# Fitting a nanobody to a DinB-like protein

A tryptophan stands out on one helix of our target, a bacterial DinB-like domain-containing protein. Its broad ring offers a surface for a binder to lean against, with acidic side chains and a cluster of hydrophobic ones close by. Here we compare mutants of a 123-residue nanobody directed at that site. All structures and binding effects are computed predictions, so experiments might tell a different story.

Target sequence: MDLKSWNNDLKNLRQIILKEDKLEESKKLFFCLHARVHSSNISEINEKTFEDELWENLDEDKFRTATNEKGRTIAYGMWHCTRIEDITMNILVAKGEQVLHRGNWKEKINSGIIDTGNSLTPEQILEFSKTINMKELKNYRAEVGRMTRNIVKSLTFEDMKKTFQKHQLQRIIDEGAVLDVEASNWLIDFWGKKNVSGILLMPGTRHHVVHLNESFRAKKKS

Starting nanobody: EVQLVESGGGLVQPGGSLTLSCAASGFTVSKDYVAWYRQAPGKKRELVAYISPSGRTSYMDSVKGRFTISRDNAKNSVYLQMNSLRAEDTAVYYCAKISFDYEHMSPDPYKYWGQGTLVTVSS

In silico complex, binder last:
Amino acid sequence: MDLKSWNNDLKNLRQIILKEDKLEESKKLFFCLHARVHSSNISEINEKTFEDELWENLDEDKFRTATNEKGRTIAYGMWHCTRIEDITMNILVAKGEQVLHRGNWKEKINSGIIDTGNSLTPEQILEFSKTINMKELKNYRAEVGRMTRNIVKSLTFEDMKKTFQKHQLQRIIDEGAVLDVEASNWLIDFWGKKNVSGILLMPGTRHHVVHLNESFRAKKKS
Amino acid sequence: EVQLVESGGGLVQPGGSLTLSCAASGFTVSKDYVAWYRQAPGKKRELVAYISPSGRTSYMDSVKGRFTISRDNAKNSVYLQMNSLRAEDTAVYYCAKISFDYEHMSPDPYKYWGQGTLVTVSS
Repeated sequence: MDLKSWNNDLKNLRQIILKEDKLEESKKLFFCLHARVHSSNISEINEKTFEDELWENLDEDKFRTATNEKGRTIAYGMWHCTRIEDITMNILVAKGEQVLHRGNWKEKINSGIIDTGNSLTPEQILEFSKTINMKELKNYRAEVGRMTRNIVKSLTFEDMKKTFQKHQLQRIIDEGAVLDVEASNWLIDFWGKKNVSGILLMPGTRHHVVHLNESFRAKKKS
Repeated sequence: EVQLVESGGGLVQPGGSLTLSCAASGFTVSKDYVAWYRQAPGKKRELVAYISPSGRTSYMDSVKGRFTISRDNAKNSVYLQMNSLRAEDTAVYYCAKISFDYEHMSPDPYKYWGQGTLVTVSS
């Protein structure tokens, strides 16, 4: 996984994403970055992505039980970063319905939660991971990724500068996507200080890399 | 070096009021979550209230309507106004800076603690 090249591209996107004459260039760069943190099946990329590499030769037992140094499983990490992309892109950017609910993905994945999982202890993460349908989690990630790409395709430069209203942020709590507890509700303030471009730069892209790296460390642990 | 120094504790009768102060150095109180915790003898330390960088506040259920967290950015200080005090509010009160893992957007915050100030509610 060539993170140096990916990180340089993200730095470049950060520098141009709020420049009006760079809108189409920004979108193209976003799509390249986003493609690499998702399944190759959701884009026109002709090589293995970071996500494809994670799934390669990963059995279901390791997916549920292998942990990183913080006690997070691969199932948890992929749930967590996917939930956050879904929440931020759909509630905040698109002002629409979460993919999780539209496609009945809680049931398909057999998830014990609908929130980001921020309140789960290491023991609870293992319990959460026991029931996760690996195939359906992959499918959910693909649907979230496709929705994000559709949303970004239609964004205008004016959209990139938009901030989020209090009722949008409250909707995240009201729908149970982020629990209103110390472990998680700080996310509301964190996202509330961003504009649309900030969502593309972190929840849409970099956050996936962070959890993919953790998941690779868990996968390689013997 | 992050430091938090609590003051304002003391003995007060039930129904009384106290204002706790937390003087911070080594960080800016308006850029981080700052919280009050308390620990009664033989019990675990529990979150009482916090204030976010944007000024959003939250309170444990048993103190809602009686306690108010606030901050003064010019003095780099956070306060806990405690009204209608009850015997069960007796505890050592701690100010804390909470540092969240923004990279992982995950739940394992690091906390910097003050030394605490004792509040005793007794007739």

Residues are numbered sequentially along each chain, not by an antibody scheme. The tryptophan is the target's W186, and the nanobody initially meets it with Y33 from its CDR1 loop and F100 and Y102 from CDR3. Every substitution is made in the nanobody, and each mutant is built on and compared with the template, the best design so far.

## 1. F100Y

Q: Does F100Y make the association with the target less stable?

A: No, the association is predicted to become more stable. Tyrosine keeps this CDR3 position's ring against the target's W186 and adds a hydroxyl, which hydrogen-bonds to the target backbone at E182. Gaining a polar contact without surrendering the aromatic one probably explains the improvement. F100Y joins the template.

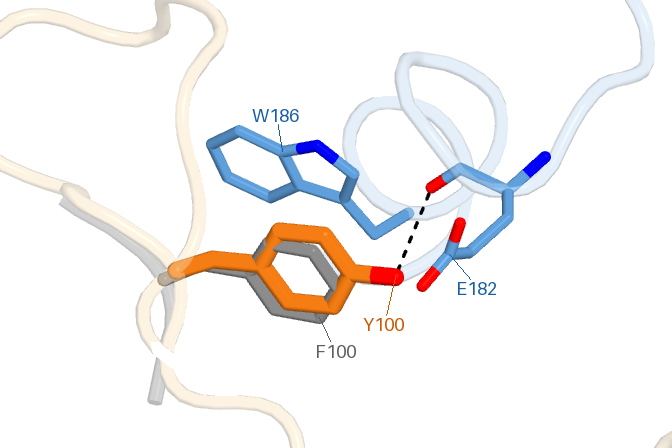
F100Y beside target residues E182 and W186, with the old side chain in gray, the new one in orange and the target's residues in blue. These views use one predicted model apiece and draw its polar contacts as dashes; the discussion ignores those that don't recur across predictions.

## 2. I98V, Y102F and E103K

Q: Is this CDR3 mutant affinity-enhancing, affinity-reducing or neutral?

A: Strongly affinity-reducing, by prediction. The shorter V98 only grazes the target's E182, while F102 still rests against target W186 and F190. E103K replaces a salt bridge to the target's R206 with a like charge. That reversal is a plausible culprit, though it is not tested alone. The template stays.

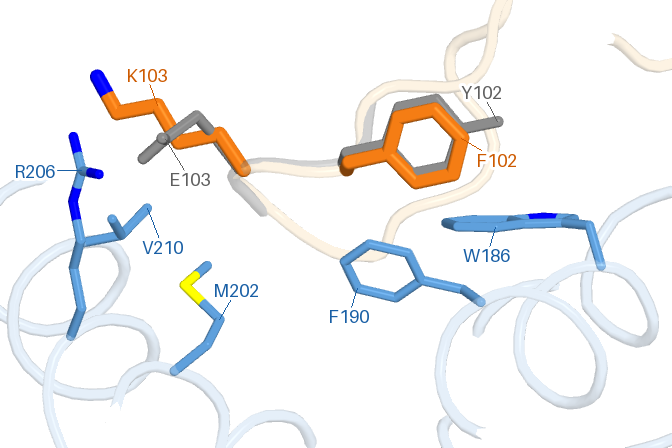
Y102F and E103K with target residues W186, F190, M202, R206 and V210.

## 3. R56N, Y102W and M105T

Q: Are these substitutions positive, negative or null for affinity?

A: Most likely negative, with a large predicted loss. In the template, R56 in CDR2 pairs with the target's D189, and Y102 lies against target W186 and F190. CDR3's M105 fills a pocket lined by the target's I84, L187, F190, W191, M202, P203 and H207. A short, polar threonine may fill it poorly, but the mutant has no reliable modelled pose, and the three effects cannot be separated.

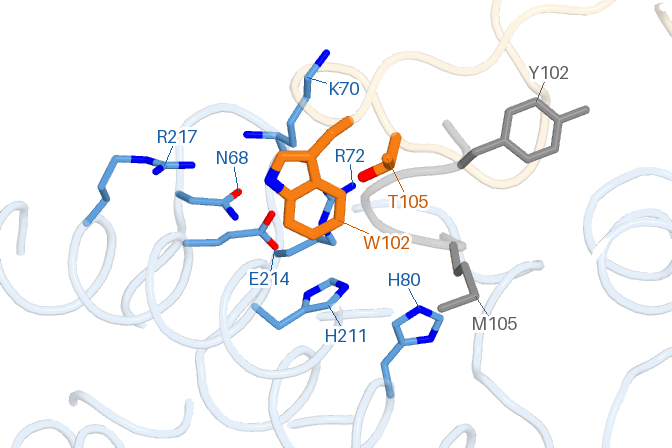
M105T and Y102W laid onto the template's pose, with target residues including R72, H80, H211 and E214.

## 4. P53S

Q: Does the nanobody bind better with P53S?

A: No, predicted binding is about the same. The CDR2 proline has no lasting contact, whereas serine hydrogen-bonds to the target's D189 and K193. Meanwhile, the nanobody's Y33 trades its bond to D189 for bonds to target N185 and the W186 backbone. The new bonds may merely repay the cost of displacing water. P53S is not kept here.

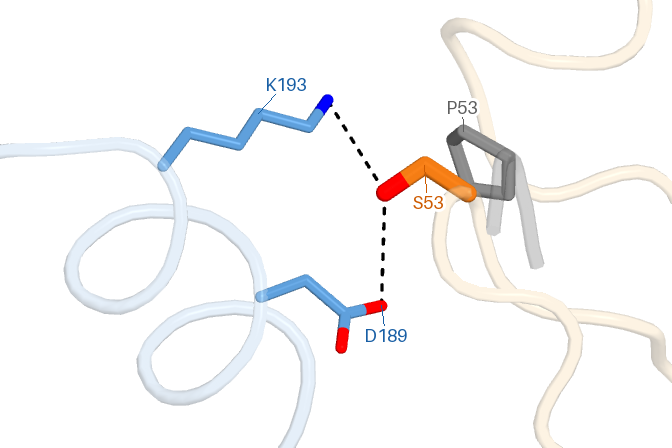
P53S with target residues D189 and K193.

## 5. Y100V, M105F and K111Y

Q: Do these CDR3 substitutions destabilize the association?

A: Yes, it is predicted to be far less stable. Valine lacks the ring and hydroxyl that Y100 presents to the target's W186 and E182, and K111Y removes a charge that pairs with the same glutamate. M105F brings a rigid ring to a pocket that held a flexible chain. Any of these could matter, and the mutant cannot be placed with confidence.

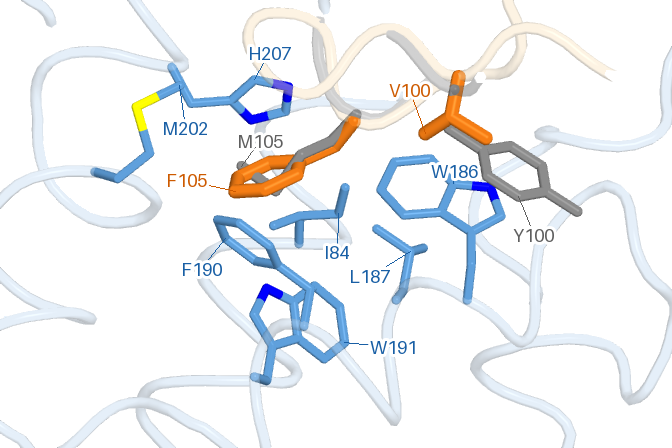
M105F and Y100V with target residues including I84, W186, F190 and W191.

## 6. Y50P, S52T and M105I

Q: Does this combination enhance affinity, reduce it or leave it alone?

A: It sharply reduces predicted affinity. In the template's CDR2, Y50 touches the target's E182 and hydrogen-bonds to its N185, while S52 just brushes target D189. Proline could distort the backbone, and branched isoleucine may fit the methionine pocket badly. With no trustworthy pose, both ideas remain conjecture.

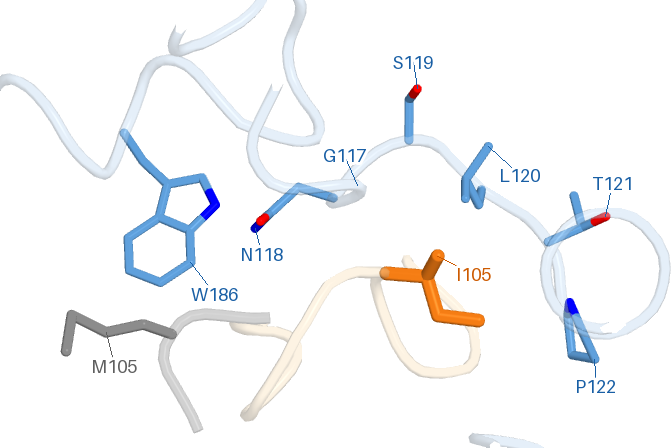
M105I laid onto the template's pose, with the target's G117 to P122 stretch and W186.

## 7. M105D

Q: How does M105D rate for affinity: positive, negative or null?

A: Negative, most likely, and by a wide computed margin. Besides filling its pocket, M105 makes backbone hydrogen bonds to the target's H80 and N118. With aspartate, no dependable binding arrangement emerges. This single substitution shows that the position matters in itself, presumably because burying a short, charged side chain among hydrophobic ones is costly.

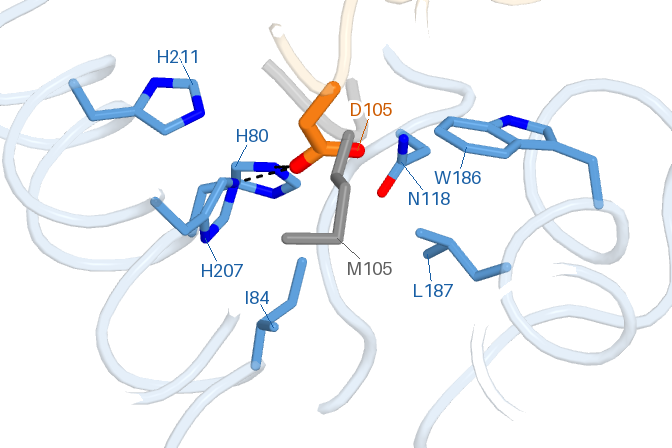
M105D with target residues including H80, I84, N118, L187 and H207.

## 8. D32S

Q: Does D32S improve binding?

A: No, modelled binding hardly changes. Neither aspartate nor serine at this CDR1 position holds a contact with the target. Elsewhere, the nanobody's E103 settles against the target's V210, to no evident benefit. The template still carries only F100Y.

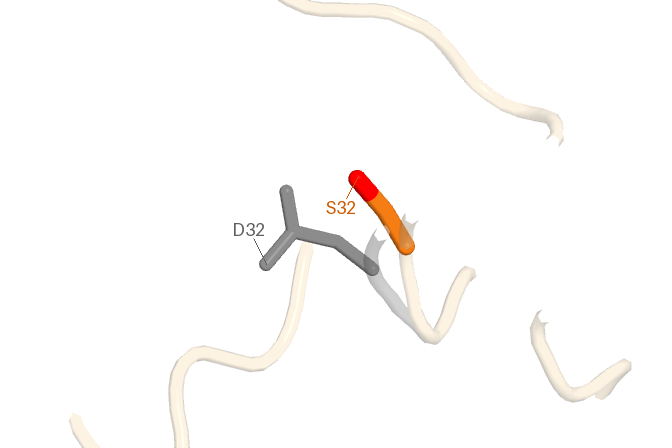
D32S, with no target residue close enough to be drawn.

## 9. D32S, P53S and Y110K

Q: Is the association less stable with these three substitutions?

A: No, it is predicted to be more stable. S53 and its neighbor S54 gain hydrogen bonds to the target's D189, and the nanobody's Y33 gains bonds to target N185 and the W186 backbone. Positions 32 and 110, the latter in CDR3, make no persistent contact before or after.

D32S and P53S are each neutral alone, so the gain may come from Y110K or from the combination. The contacts do not settle which. All three join the template.

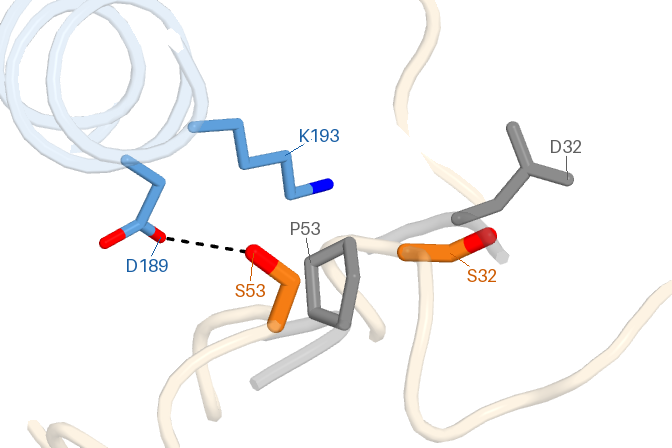
P53S and D32S with target residues D189 and K193.

## 10. R56H

Q: Should R56H be classed as affinity-enhancing, affinity-reducing or neutral?

A: Affinity-reducing, according to the prediction. In the current template, R56 forms its salt bridge with the target's D180. Histidine, shorter and mostly uncharged, finds no stable partner, and the nanobody's P107 also loses touch with target A183. Arginine's reach and charge seem to suit this acidic patch, and R56 stays.

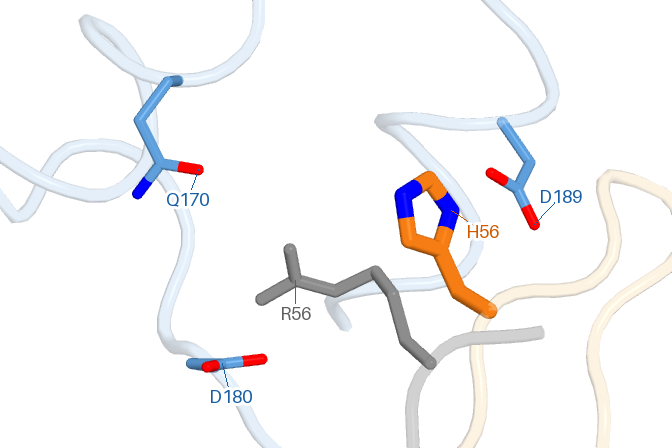
R56H with target residues Q170, D180 and D189.

## 11. E103Y

Q: Is E103Y positive, negative or null for affinity?

A: Most likely negative, and the computed drop is large. Tyrosine lies against the target's R206 but cannot reproduce glutamate's salt bridge. Contact alone is apparently not enough here: the negative charge seems to count, which also fits mutant 2.

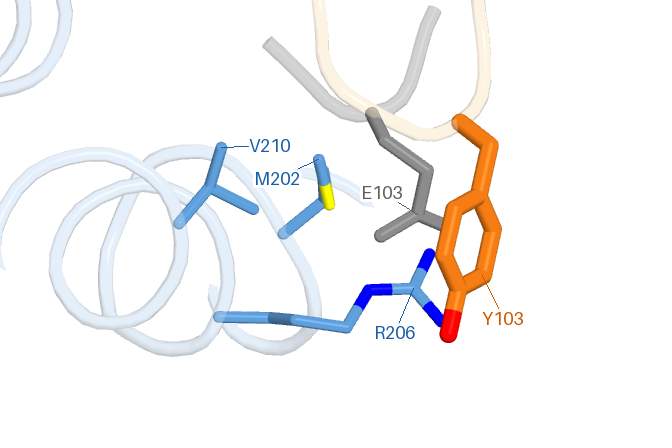
E103Y with target residues M202, R206 and V210.

## 12. Y50R, Y100F and E103G

Q: Does this mutant bind the target better?

A: No, it is expected to bind worse. R50 keeps the hydrogen bond to the target's N185, and F100 stays against target W186, but both lose their contacts with target E182, as does the nanobody's I98. G103 gives up the salt bridge to target R206.

The loss is milder than with E103Y alone, so the missing bridge may not be tyrosine's only problem. Alternatively, new contacts, such as a hydrogen bond from the nanobody's S106 to the target's R72, may partly compensate.

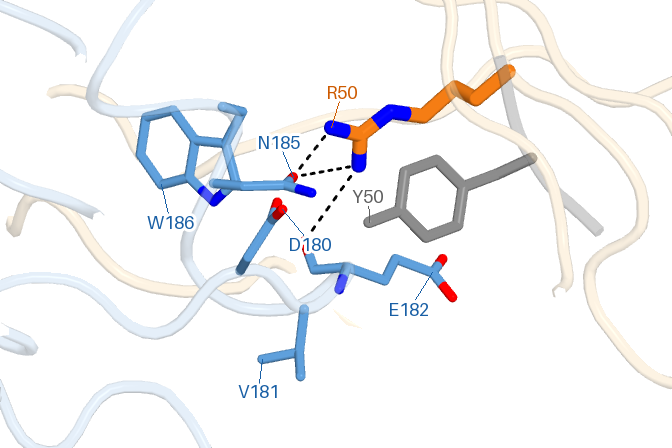
Y50R with target residues D180, V181, E182, N185 and W186.

## 13. M105W

Q: Does M105W make the complex less stable?

A: Yes, far less stable in the prediction. Tryptophan touches the same pocket residues as methionine and reaches the target's W186 too. However, its backbone loses the hydrogen bond to target N118, and the nanobody's P107 parts from target A183. The bulky ring probably keeps the loop from seating properly, and contacts gained by the nanobody's R56 and E103 do not rescue it.

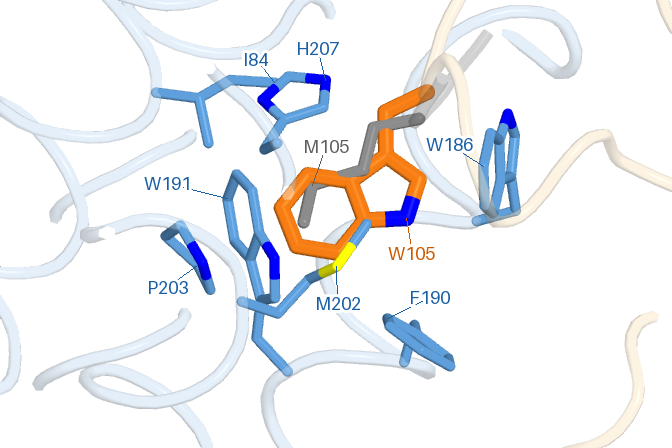
M105W with target residues including I84, W186, F190, W191 and M202.

## 14. S54E, R56G and Y100N

Q: Is this set affinity-enhancing, affinity-reducing or neutral?

A: It is predicted to be heavily affinity-reducing. S54E puts an acid where serine bonds to the target's acidic D189, R56G removes the partner of target D180, and Y100N takes a ring away from target W186. Each is a plausible cause, but the mutant's placement is too uncertain to say more. The template is unchanged.

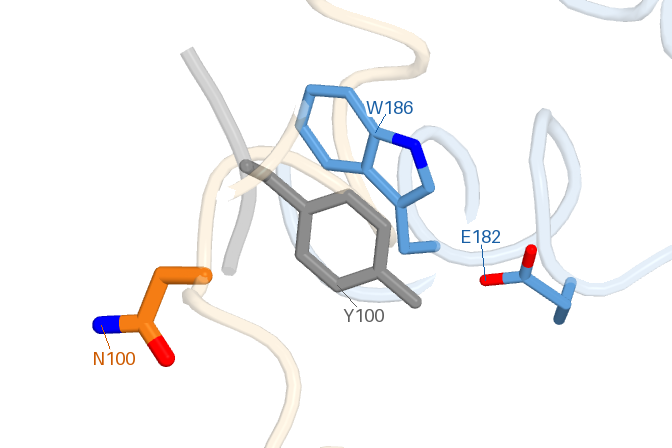
Y100N laid onto the template's pose, with target residues E182 and W186.

## What this target wants

The best design is mutant 9, carrying D32S, P53S, F100Y and Y110K. Its predicted binding is far better than the starting nanobody's, with moderate confidence in the modelled interface.

Final nanobody: EVQLVESGGGLVQPGGSLTLSCAASGFTVSKSYVAWYRQAPGKKRELVAYISSSGRTSYMDSVKGRFTISRDNAKNSVYLQMNSLRAEDTAVYYCAKISYDYEHMSPDPKKYWGQGTLVTVSS

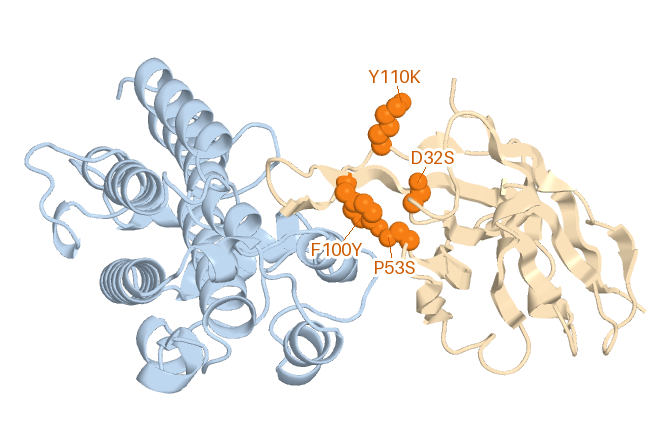
The final complex, with the target in pale blue, the nanobody in pale orange and side chains that differ from the start as orange spheres.

The predictions favor an interface carried by CDR3. Flexible, hydrophobic methionine suits position 105, glutamate at 103 pairs with the target's R206, and tyrosine at 100 serves both target W186 and E182. The nanobody's Y102 adds aromatic packing, while its H104 hydrogen-bonds to the target's H80, H207, H211 and E214, although no mutant tests either position alone.

In CDR2, the predictions favor arginine at 56, facing the target's acids. The best design also offers hydrogen-bond donors to target N185 and D189, through tyrosines at 33 and 50 and serines at 53 and 54. The changes to avoid are an acid or a bulky ring at 105, loss of the charge at 56 or 103 and, more tentatively, loss of the ring at 100.